# A minibinder against Endonuclease III, one change at a time

The target was Endonuclease III from unclassified Candidatus Bathyarchaeota.

Target sequence: MDESRDELKVRALQIIERLEREHPDAKIALEFSNPLELLVATILAAQCTDERVNQVTRSLFKKYRTAEDYANADLATLEQDIKPTGFYRKKAERLKEVCRTLIERFNSEVPSNMNDLLSLPGVARKTANIVLSNAFGIDEGIIVDTHVFRLARRLGLSQSKTREKVERDLMEVVPKEKWGRFADLLIFHGRRVCNARKPRCEVCVLKDICPSSSTFEA

Starting binder: QKSMEVSEDQTILDVLEKMLDIYENSGLKEEHPEKYERLRELVERLREIRRILREAGKDDDEEEVLIEAVSMEENDFLEDVRDEVNRYL

Modelled complex:
């Protein structure tokens, strides 16, 4: 790669500016009003669509409002309340475990730092970053899902082959205040335009600054 | 003592294939042949849907489609399978 780090940073800003205009509606699809609701929604989203999670949580969040509500819930009742999300027995156990930990260690509040979030049962870096970025406005990393991974490599922002290394590469060229937004923009662009099999380069606003655009012109 | 973990990074097919593998490499296949066959058929159906999506160039929505292809009744069945796998481990 013969592009300098400063040139990469400039191009990353151009990418952000163009994608902001193209996808002004880019945002997290999970519905929530507070950090606990987001944490619960992300647990329910395992092997489940965001749409189905939202259908469930619209009533769930009226019934369960605090960590104590989940921790003290009748397990069978909670299982039925989340059943449409699938794998509902393990998810119900996990919700009770997580909320018990919140009560015991975090004053019944969702913590606002990475290390404490990672200490919650079954919470990994992706979930922790979702909660930090979207509920607290704290960007500790860049969420690298399948779309972000693909686009980071296609746009030449990373040559790395693992999600962790791609995240690190992106963090070096994207301004910290844009880390959460950048992920959202890439996810939406990846779904709408830069598809895995047949990217729609003919309508891509990034075509002229994308090193991969000539690869797909056949 | 061990349990089968559900990770936020696993696809629906990843989880089901792991359960099928445990059935195939344990006594569970022989103890519950009807559950084994039903799980195997479900996995094969999802693999075929995935193959069709990839051939059509529609693999960006692959996980969402596969999740929606599992019915509510099949989700109940998968809970039973998961419980049995966890008890075996």
């Amino acid at each position: 790669m013969d592009e300098s780090r400063d040139e990469l940073k400039v191009r990353a800003l151009q990418i952000i500016e163009r994608l902001e205009r193209e996808h002004p509606d880019a945002k997290i699809a999970l519905e929530f009003s507070n950090p606990l609701e987001l944490l619960v929604a992300t647990i329910l989203a395992a092997q489940c669509t965001d749409e189905r999670v939202n259908q469930v949580t619209r009533s769930l969040f009226k019934k369960y409002r605090t960590a104590e509500d989940y921790a003290n819930a009748d397990l069978a009742t909670l299982e039925q309340d989340i059943k449409p999300t699938g794998f509902y027995r393990k998810k119900a156990e996990r919700l009770k475990e997580v909320c018990r930990t919140l009560i015991e260690r975090f004053n019944s509040e969702v913590p606002s730092n990475m290390n404490d979030l990672l200490s919650l049962p079954g919470v990994a870096r992706k979930t922790a970053n979702i909660v930090l970025s979207n509920a607290f406005g704290i960007d500790e990393g860049i969420i690298v899902d399948t779309h972000v991974f693909r686009l980071a490599r296609r746009l030449g922002l990373s040559q790395s082959k693992t999600r962790e290394k791609v995240e690190r590469d992106l963090m070096e060229v994207v301004p910290k205040e844009k880390w959460g937004r950048f992920a959202d923009l890439l996810i939406f662009h990846g779904r709408r335009v830069c598809n895995a099999r047949k990217p729609r380069c003919e309508v891509c606003v990034l075509k002229d600054i994308c090193p991969s655009s000539s690869t797909f012109e056949a | 003592q061990k349990s089968m973990e559900v990770s936020e990074d696993q696809t629906i097919l990843d989880v089901l294939e792991k359960m099928l593998d445990i059935y195939e490499n344990s006594g569970l296949k022989e103890e519950h042949p009807e559950k084994y066959e039903r799980l195997r058929e479900l996995v094969e159906r999802l693999r075929e849907i995935r193959r069709i999506l990839r051939e059509a160039g529609k693999d960006d929505d692959e996980e969402e489609v596969l999740i929606e292809a599992v019915s509510m009744e099949e989700n109940d069945f998968l809970e039973d399978v998961r419980d049995e796998v966890n008890r075996y481990l």

All structures and outcomes described here were predicted by computation, and none was measured.

## The target's Asn195–Arg197 loop and the binder's N-terminal region

Following p.Asp59Thr, the target was predicted to be bound far worse than by the starting design. Asp59, in a binder loop, had rested against the target's Arg197, whereas the mutant could not be placed reliably on the target. Losing a negative charge beside that arginine may have mattered, or the branched threonine may have bent the loop differently.

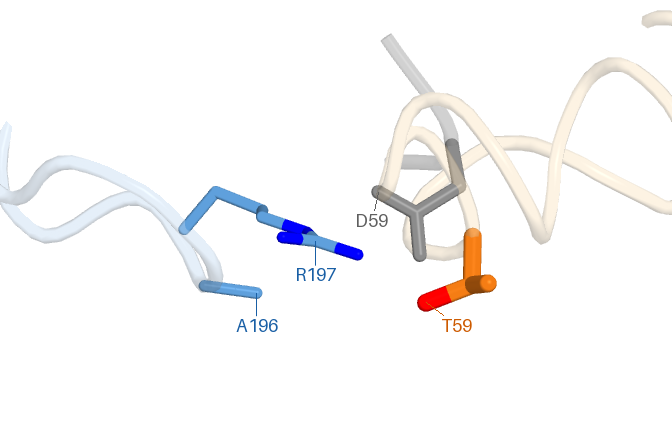
Close-up of p.Asp59Thr, with the old side chain gray, the new one orange, and target Ala196 and Arg197 blue. These views use one predicted model apiece and draw its polar contacts as dashes; only those that persist from model to model count as bonds in the text.

In the p.Leu16Tyr mutant, predicted recognition of the target was far poorer. Leu16, in binder helix 1, had only grazed the target's Phe87, and with tyrosine no dependable complex emerged. So light a contact hardly explained the loss, though the larger, more polar ring may have crowded the binder's own fold.

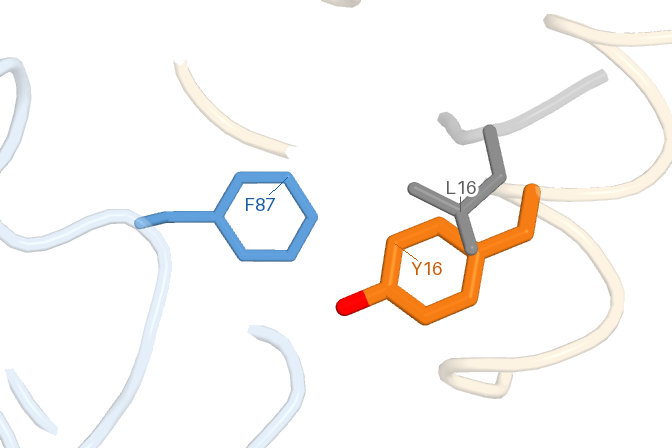
The p.Leu16Tyr change beside target Phe87.

The binder was next modified through p.Asp60Val, and its modelled affinity fell. Asp60, at the start of helix 4, had formed a salt bridge with the target's Arg150 and hydrogen bonds to its Asn195 and the backbone of Ala196. Valine's hydrocarbon side chain could supply none of these, which plausibly explained why the binding mode became uncertain.

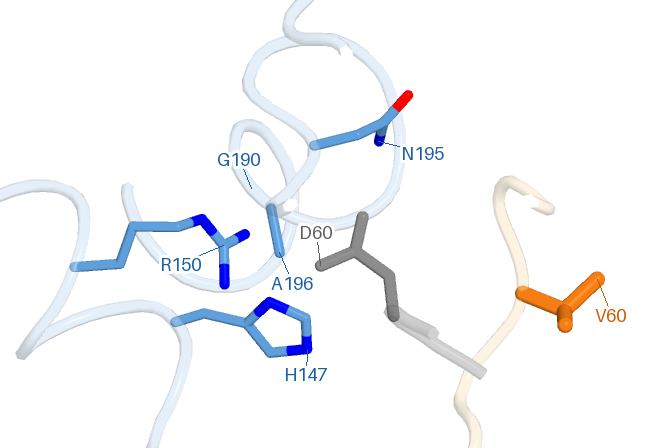
The p.Asp60Val mutant laid onto the earlier pose, near target Arg150, Asn195 and Ala196.

Introduced into the current lead, still the starting design, p.Gln10Arg produced essentially no change in predicted binding and was not kept. This binder loop position hydrogen-bonded to the target's Gln47 through its backbone, both before and after. A bond that does not use the side chain can often survive its replacement.

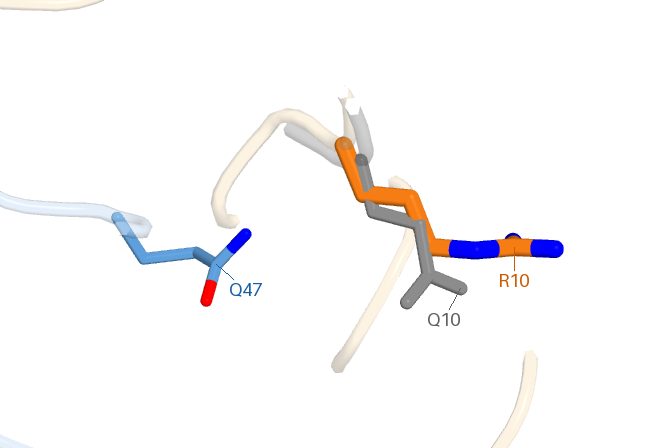
The p.Gln10Arg change beside target Gln47.

For p.Asp60Ser, the computed call was far worse. Serine, like valine, left the binder without a convincing position on the target, so polarity alone was not enough. Together, the two mutants suggested that the starting design relied on aspartate's charge and shape to engage the target's Arg150, Asn195 and Ala196.

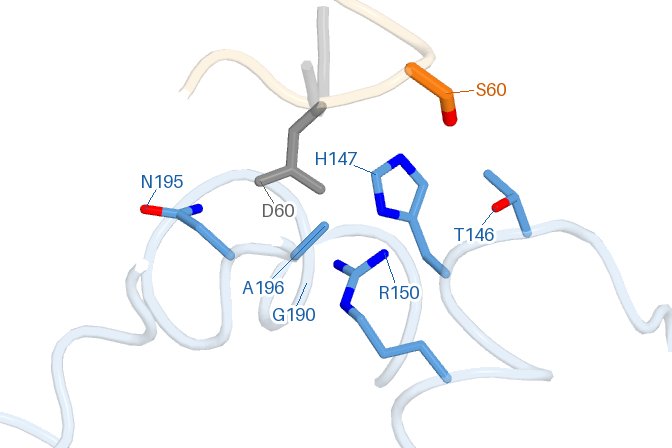
The p.Asp60Ser mutant laid onto the earlier pose, near target His147, Arg150, Asn195 and Ala196.

Summed up in a word, the prediction for p.Arg54Lys was neutral. Arg54, in binder helix 3, had lain against the target's similarly charged Arg197, while lysine made no lasting target contact. Binder Asp60 also lost its hydrogen bond to target Asn195, and binder Glu64 its contact with target Thr49. Those losses may have offset any relief from repulsion, and the starting design remained the current lead.

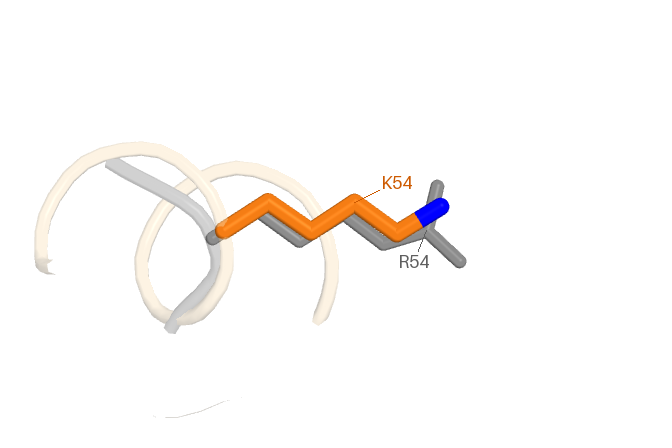
The p.Arg54Lys change, with the old binder laid onto the new pose and no target residue near enough to draw.

## Binder helix 4 and the target's Lys83–Arg89 stretch

Following p.Glu79Arg, the target was expected to be bound far worse than by the current lead. Glu79, in binder helix 4, had nestled against the target's Phe87, Tyr88 and Arg89 and hydrogen-bonded to the backbone of each. Arginine gave no trustworthy complex. It was probably too long, unable to accept bonds from backbone NH groups, and repelled by the basic residues nearby.

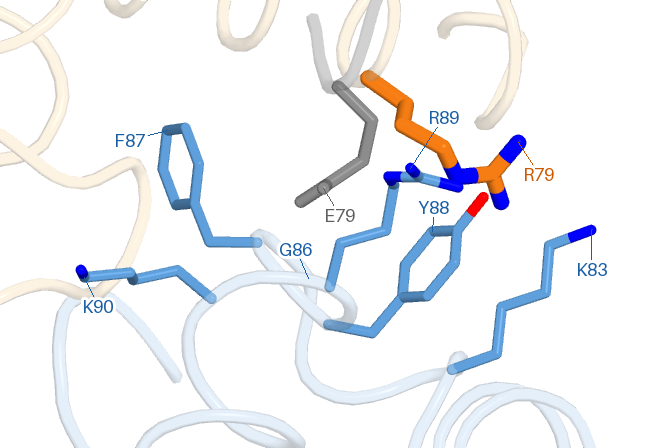
The p.Glu79Arg mutant laid onto the earlier pose, near target Phe87, Tyr88, Arg89 and Lys90.

In the p.Glu79Asn mutant, predicted recognition of the target was far better. Asparagine still lay against the target's Phe87, Tyr88 and Arg89 and kept the backbone hydrogen bonds to Tyr88 and Arg89. The bond to Phe87 disappeared, as did binder Asp59's contact with target Arg197, so the contacts alone did not explain the gain. Perhaps a shorter, neutral amide fitted with less strain and was easier to remove from water. This mutant became the current lead.

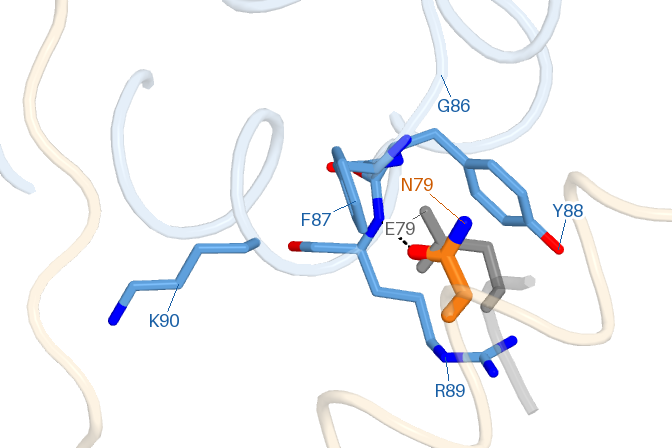
The p.Glu79Asn change beside target Phe87, Tyr88 and Arg89.

When the binder was modified through p.Met72Arg, its computed affinity fell. Met72, in helix 4, had brushed the target's Pro84, but arginine found no stable partner. A flexible, nonpolar chain presumably suited the proline ring better than a positive charge did, especially with the target's Lys83 next door.

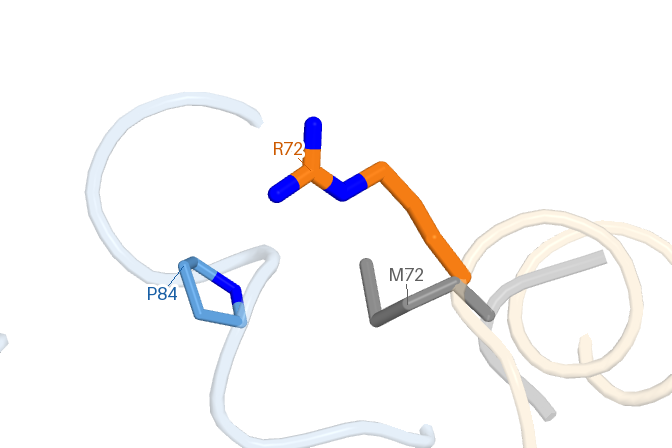
The p.Met72Arg change beside target Pro84.

Introduced into the current lead, p.Leu78Trp produced a large loss in predicted binding. Leu78, also in binder helix 4, had made only glancing contact with the target's Phe87, and the mutant had no well-defined placement. The bulky indole may have disrupted packing nearby, since a light contact need not mean there is room to spare.

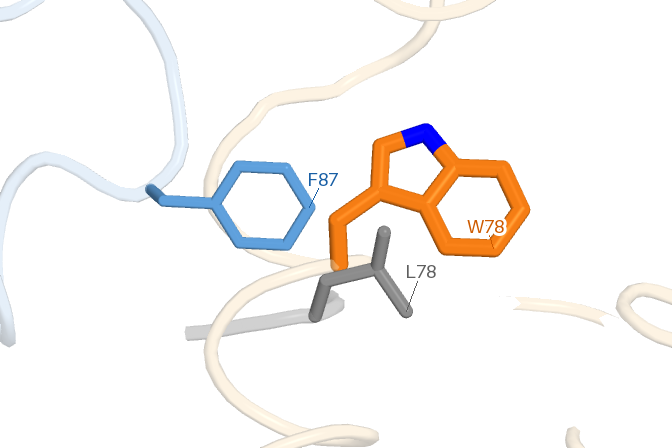
The p.Leu78Trp change beside target Phe87.

For p.Asn75Asp, the modelled verdict was worse. Asn75, in binder helix 4, had hydrogen-bonded to the backbone of the target's Lys83 and leaned on its Tyr88, whereas aspartate merely skimmed both. The likely reason was that asparagine can donate a hydrogen bond to a backbone carbonyl, which the similarly sized aspartate cannot. Asn75 stayed.

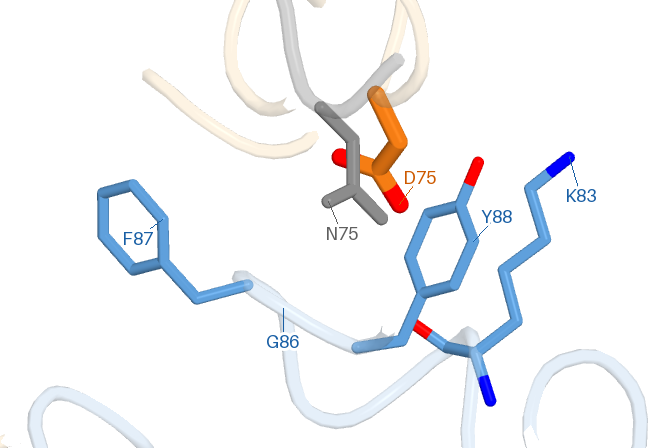
The p.Asn75Asp change beside target Lys83 and Tyr88.

## Around the target's Arg197, Arg89 and Thr127

In a word, p.Ala56Gln was predicted to be neutral. Ala56, in binder helix 3, had only just reached the target's Arg197, and the longer glutamine held no persistent contact. Elsewhere, binder Glu8 lost its packing against target Ala124 and Thr127 and its hydrogen bond to the Lys126 backbone, at no evident net cost. The change was not carried forward.

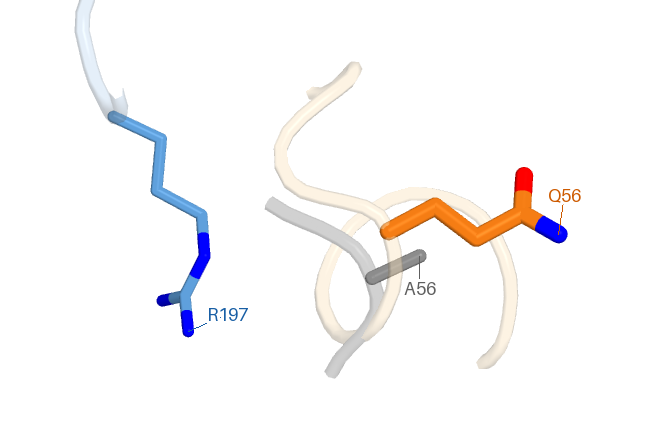
The p.Ala56Gln change beside target Arg197.

Following p.Asp83Leu, the target was predicted to be bound less well than by the current lead. Asp83, late in binder helix 4, had formed a salt bridge with the target's Arg89. Leucine still touched that arginine, but nonpolar contact apparently could not replace the charge pairing.

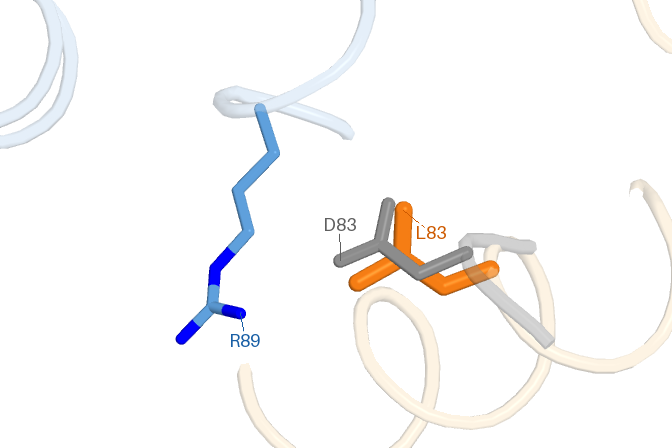
The p.Asp83Leu change beside target Arg89.

In the p.Glu8Met mutant, modelled recognition of the target was better. Glu8, in the binder's N-terminal loop, had lain against the target's Ala124, Lys126 and Thr127, hydrogen-bonding to the latter two. Methionine instead settled against the target's Thr42, Ala45 and Ile130, and covering this largely nonpolar patch probably helped.

Other contacts shifted too. Binder Asp61 gained contact with target Arg191, and binder Arg54 came up against target Arg197 despite their like charges. Binder Ile12 lost target Phe87, while binder Asp60 lost its salt bridge to target Arg150 and its packing against Ala196. This mutant, carrying both Met8 and Asn79, became the current lead.

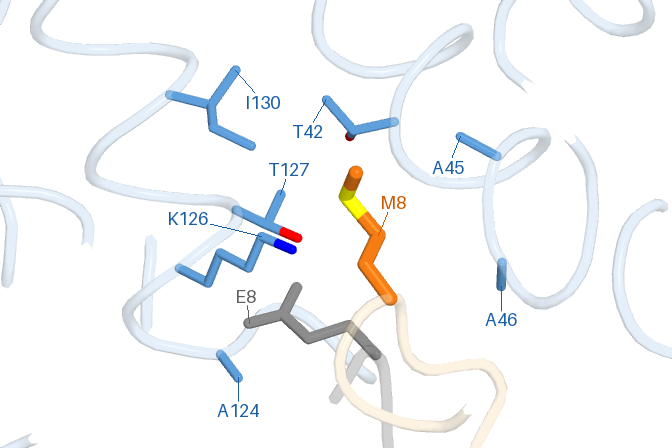
The p.Glu8Met change among target Thr42, Ala45, Lys126, Thr127 and Ile130.

## Along binder helix 4, from Met72 to Arg82

With the binder modified through p.Asp76Glu, its predicted affinity held roughly steady. Both acids formed a salt bridge with the target's Lys83 and a hydrogen bond to its Tyr88. The longer glutamate also paired with target Arg89, which may have added little because other binder acids already engaged it. Asp76 was retained.

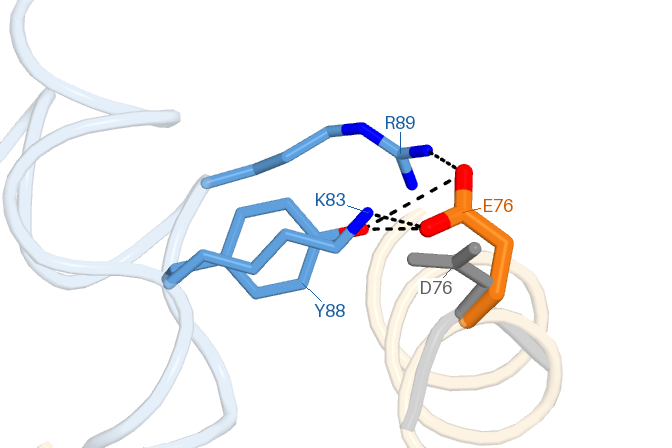
The p.Asp76Glu change beside target Lys83, Tyr88 and Arg89.

Introduced into the current lead, p.Leu78Pro produced a steep drop in computed binding. Leucine had again only skimmed the target's Phe87, and proline left the complex unresolved. Lacking a backbone NH, proline probably distorted helix 4. Taken with the tryptophan result, this suggested that Leu78 mainly supported the binder's own structure.

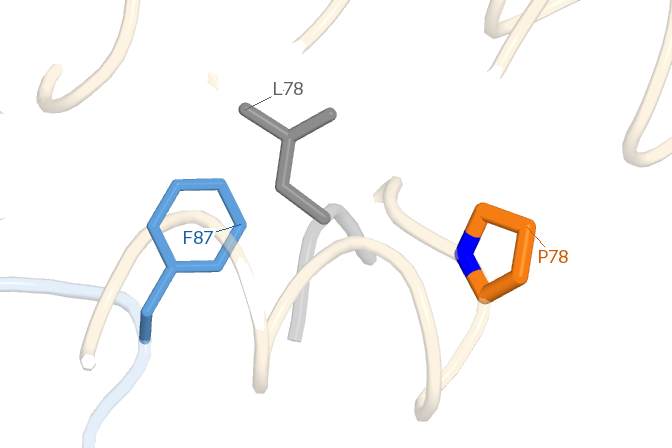
The p.Leu78Pro mutant laid onto the earlier pose, near target Phe87.

For p.Met72Ile, the predicted call was worse. Methionine had rested on the target's Pro84, while isoleucine kept no consistent hold on the target. Since arginine had also lost this contact, the position seemed to need both nonpolar character and the reach of an unbranched chain.

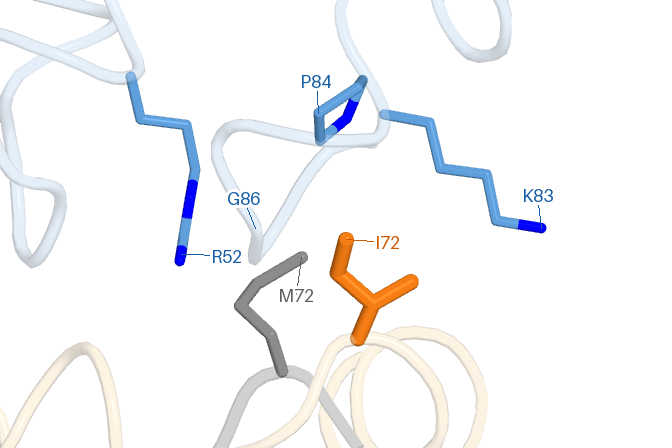
The p.Met72Ile change near target Arg52, Lys83 and Pro84.

The one-word summary of the p.Arg82Leu prediction was neutral. Leucine preserved arginine's contact with the target's Phe87 and also reached its Lys90. Binder Val6, Glu55 and Asp60 gained contacts with target Phe87, Arg197 and His147, respectively, while binder Arg54 and Asp61 lost their packing against target Arg197 and Arg191. These shifts may have cancelled out, and Arg82 stayed.

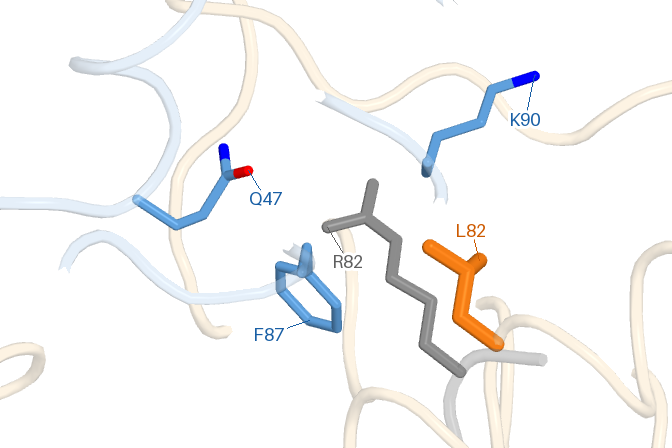
The p.Arg82Leu change near target Gln47, Phe87 and Lys90.

## The whole interface

The best design overall carried p.Glu8Met and p.Glu79Asn. Its interface was modelled with confidence, and it was predicted to bind far better than the starting design.

Final binder: QKSMEVSMDQTILDVLEKMLDIYENSGLKEEHPEKYERLRELVERLREIRRILREAGKDDDEEEVLIEAVSMEENDFLNDVRDEVNRYL

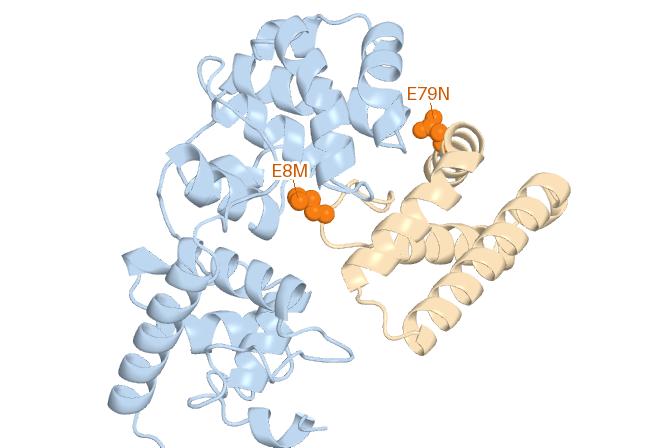
The final complex, with the target pale blue, the binder pale orange, and the side chains from p.Glu8Met and p.Glu79Asn as orange spheres.

The predictions favored methionine at binder position 8, against the target's Thr42, Ala45 and Ile130, and a short, neutral amide at 79, against the backbone of target Tyr88 and Arg89. Along helix 4, they also favored a flexible nonpolar chain at 72 for target Pro84, a hydrogen-bond donor at 75 for the target's Lys83 backbone, and an acid at 83 for target Arg89. Either acid served at 76. Aspartate was preferred at 59 and 60, although both were tested only in the starting design.

Binder positions 10, 54, 56 and 82 tolerated the one replacement tried at each. The predictions argued against arginine at 72 or 79, beside the target's basic residues, against isoleucine at 72, and against bulky rings at 16 or 78 or proline at 78, even though those leucines made little contact with the target.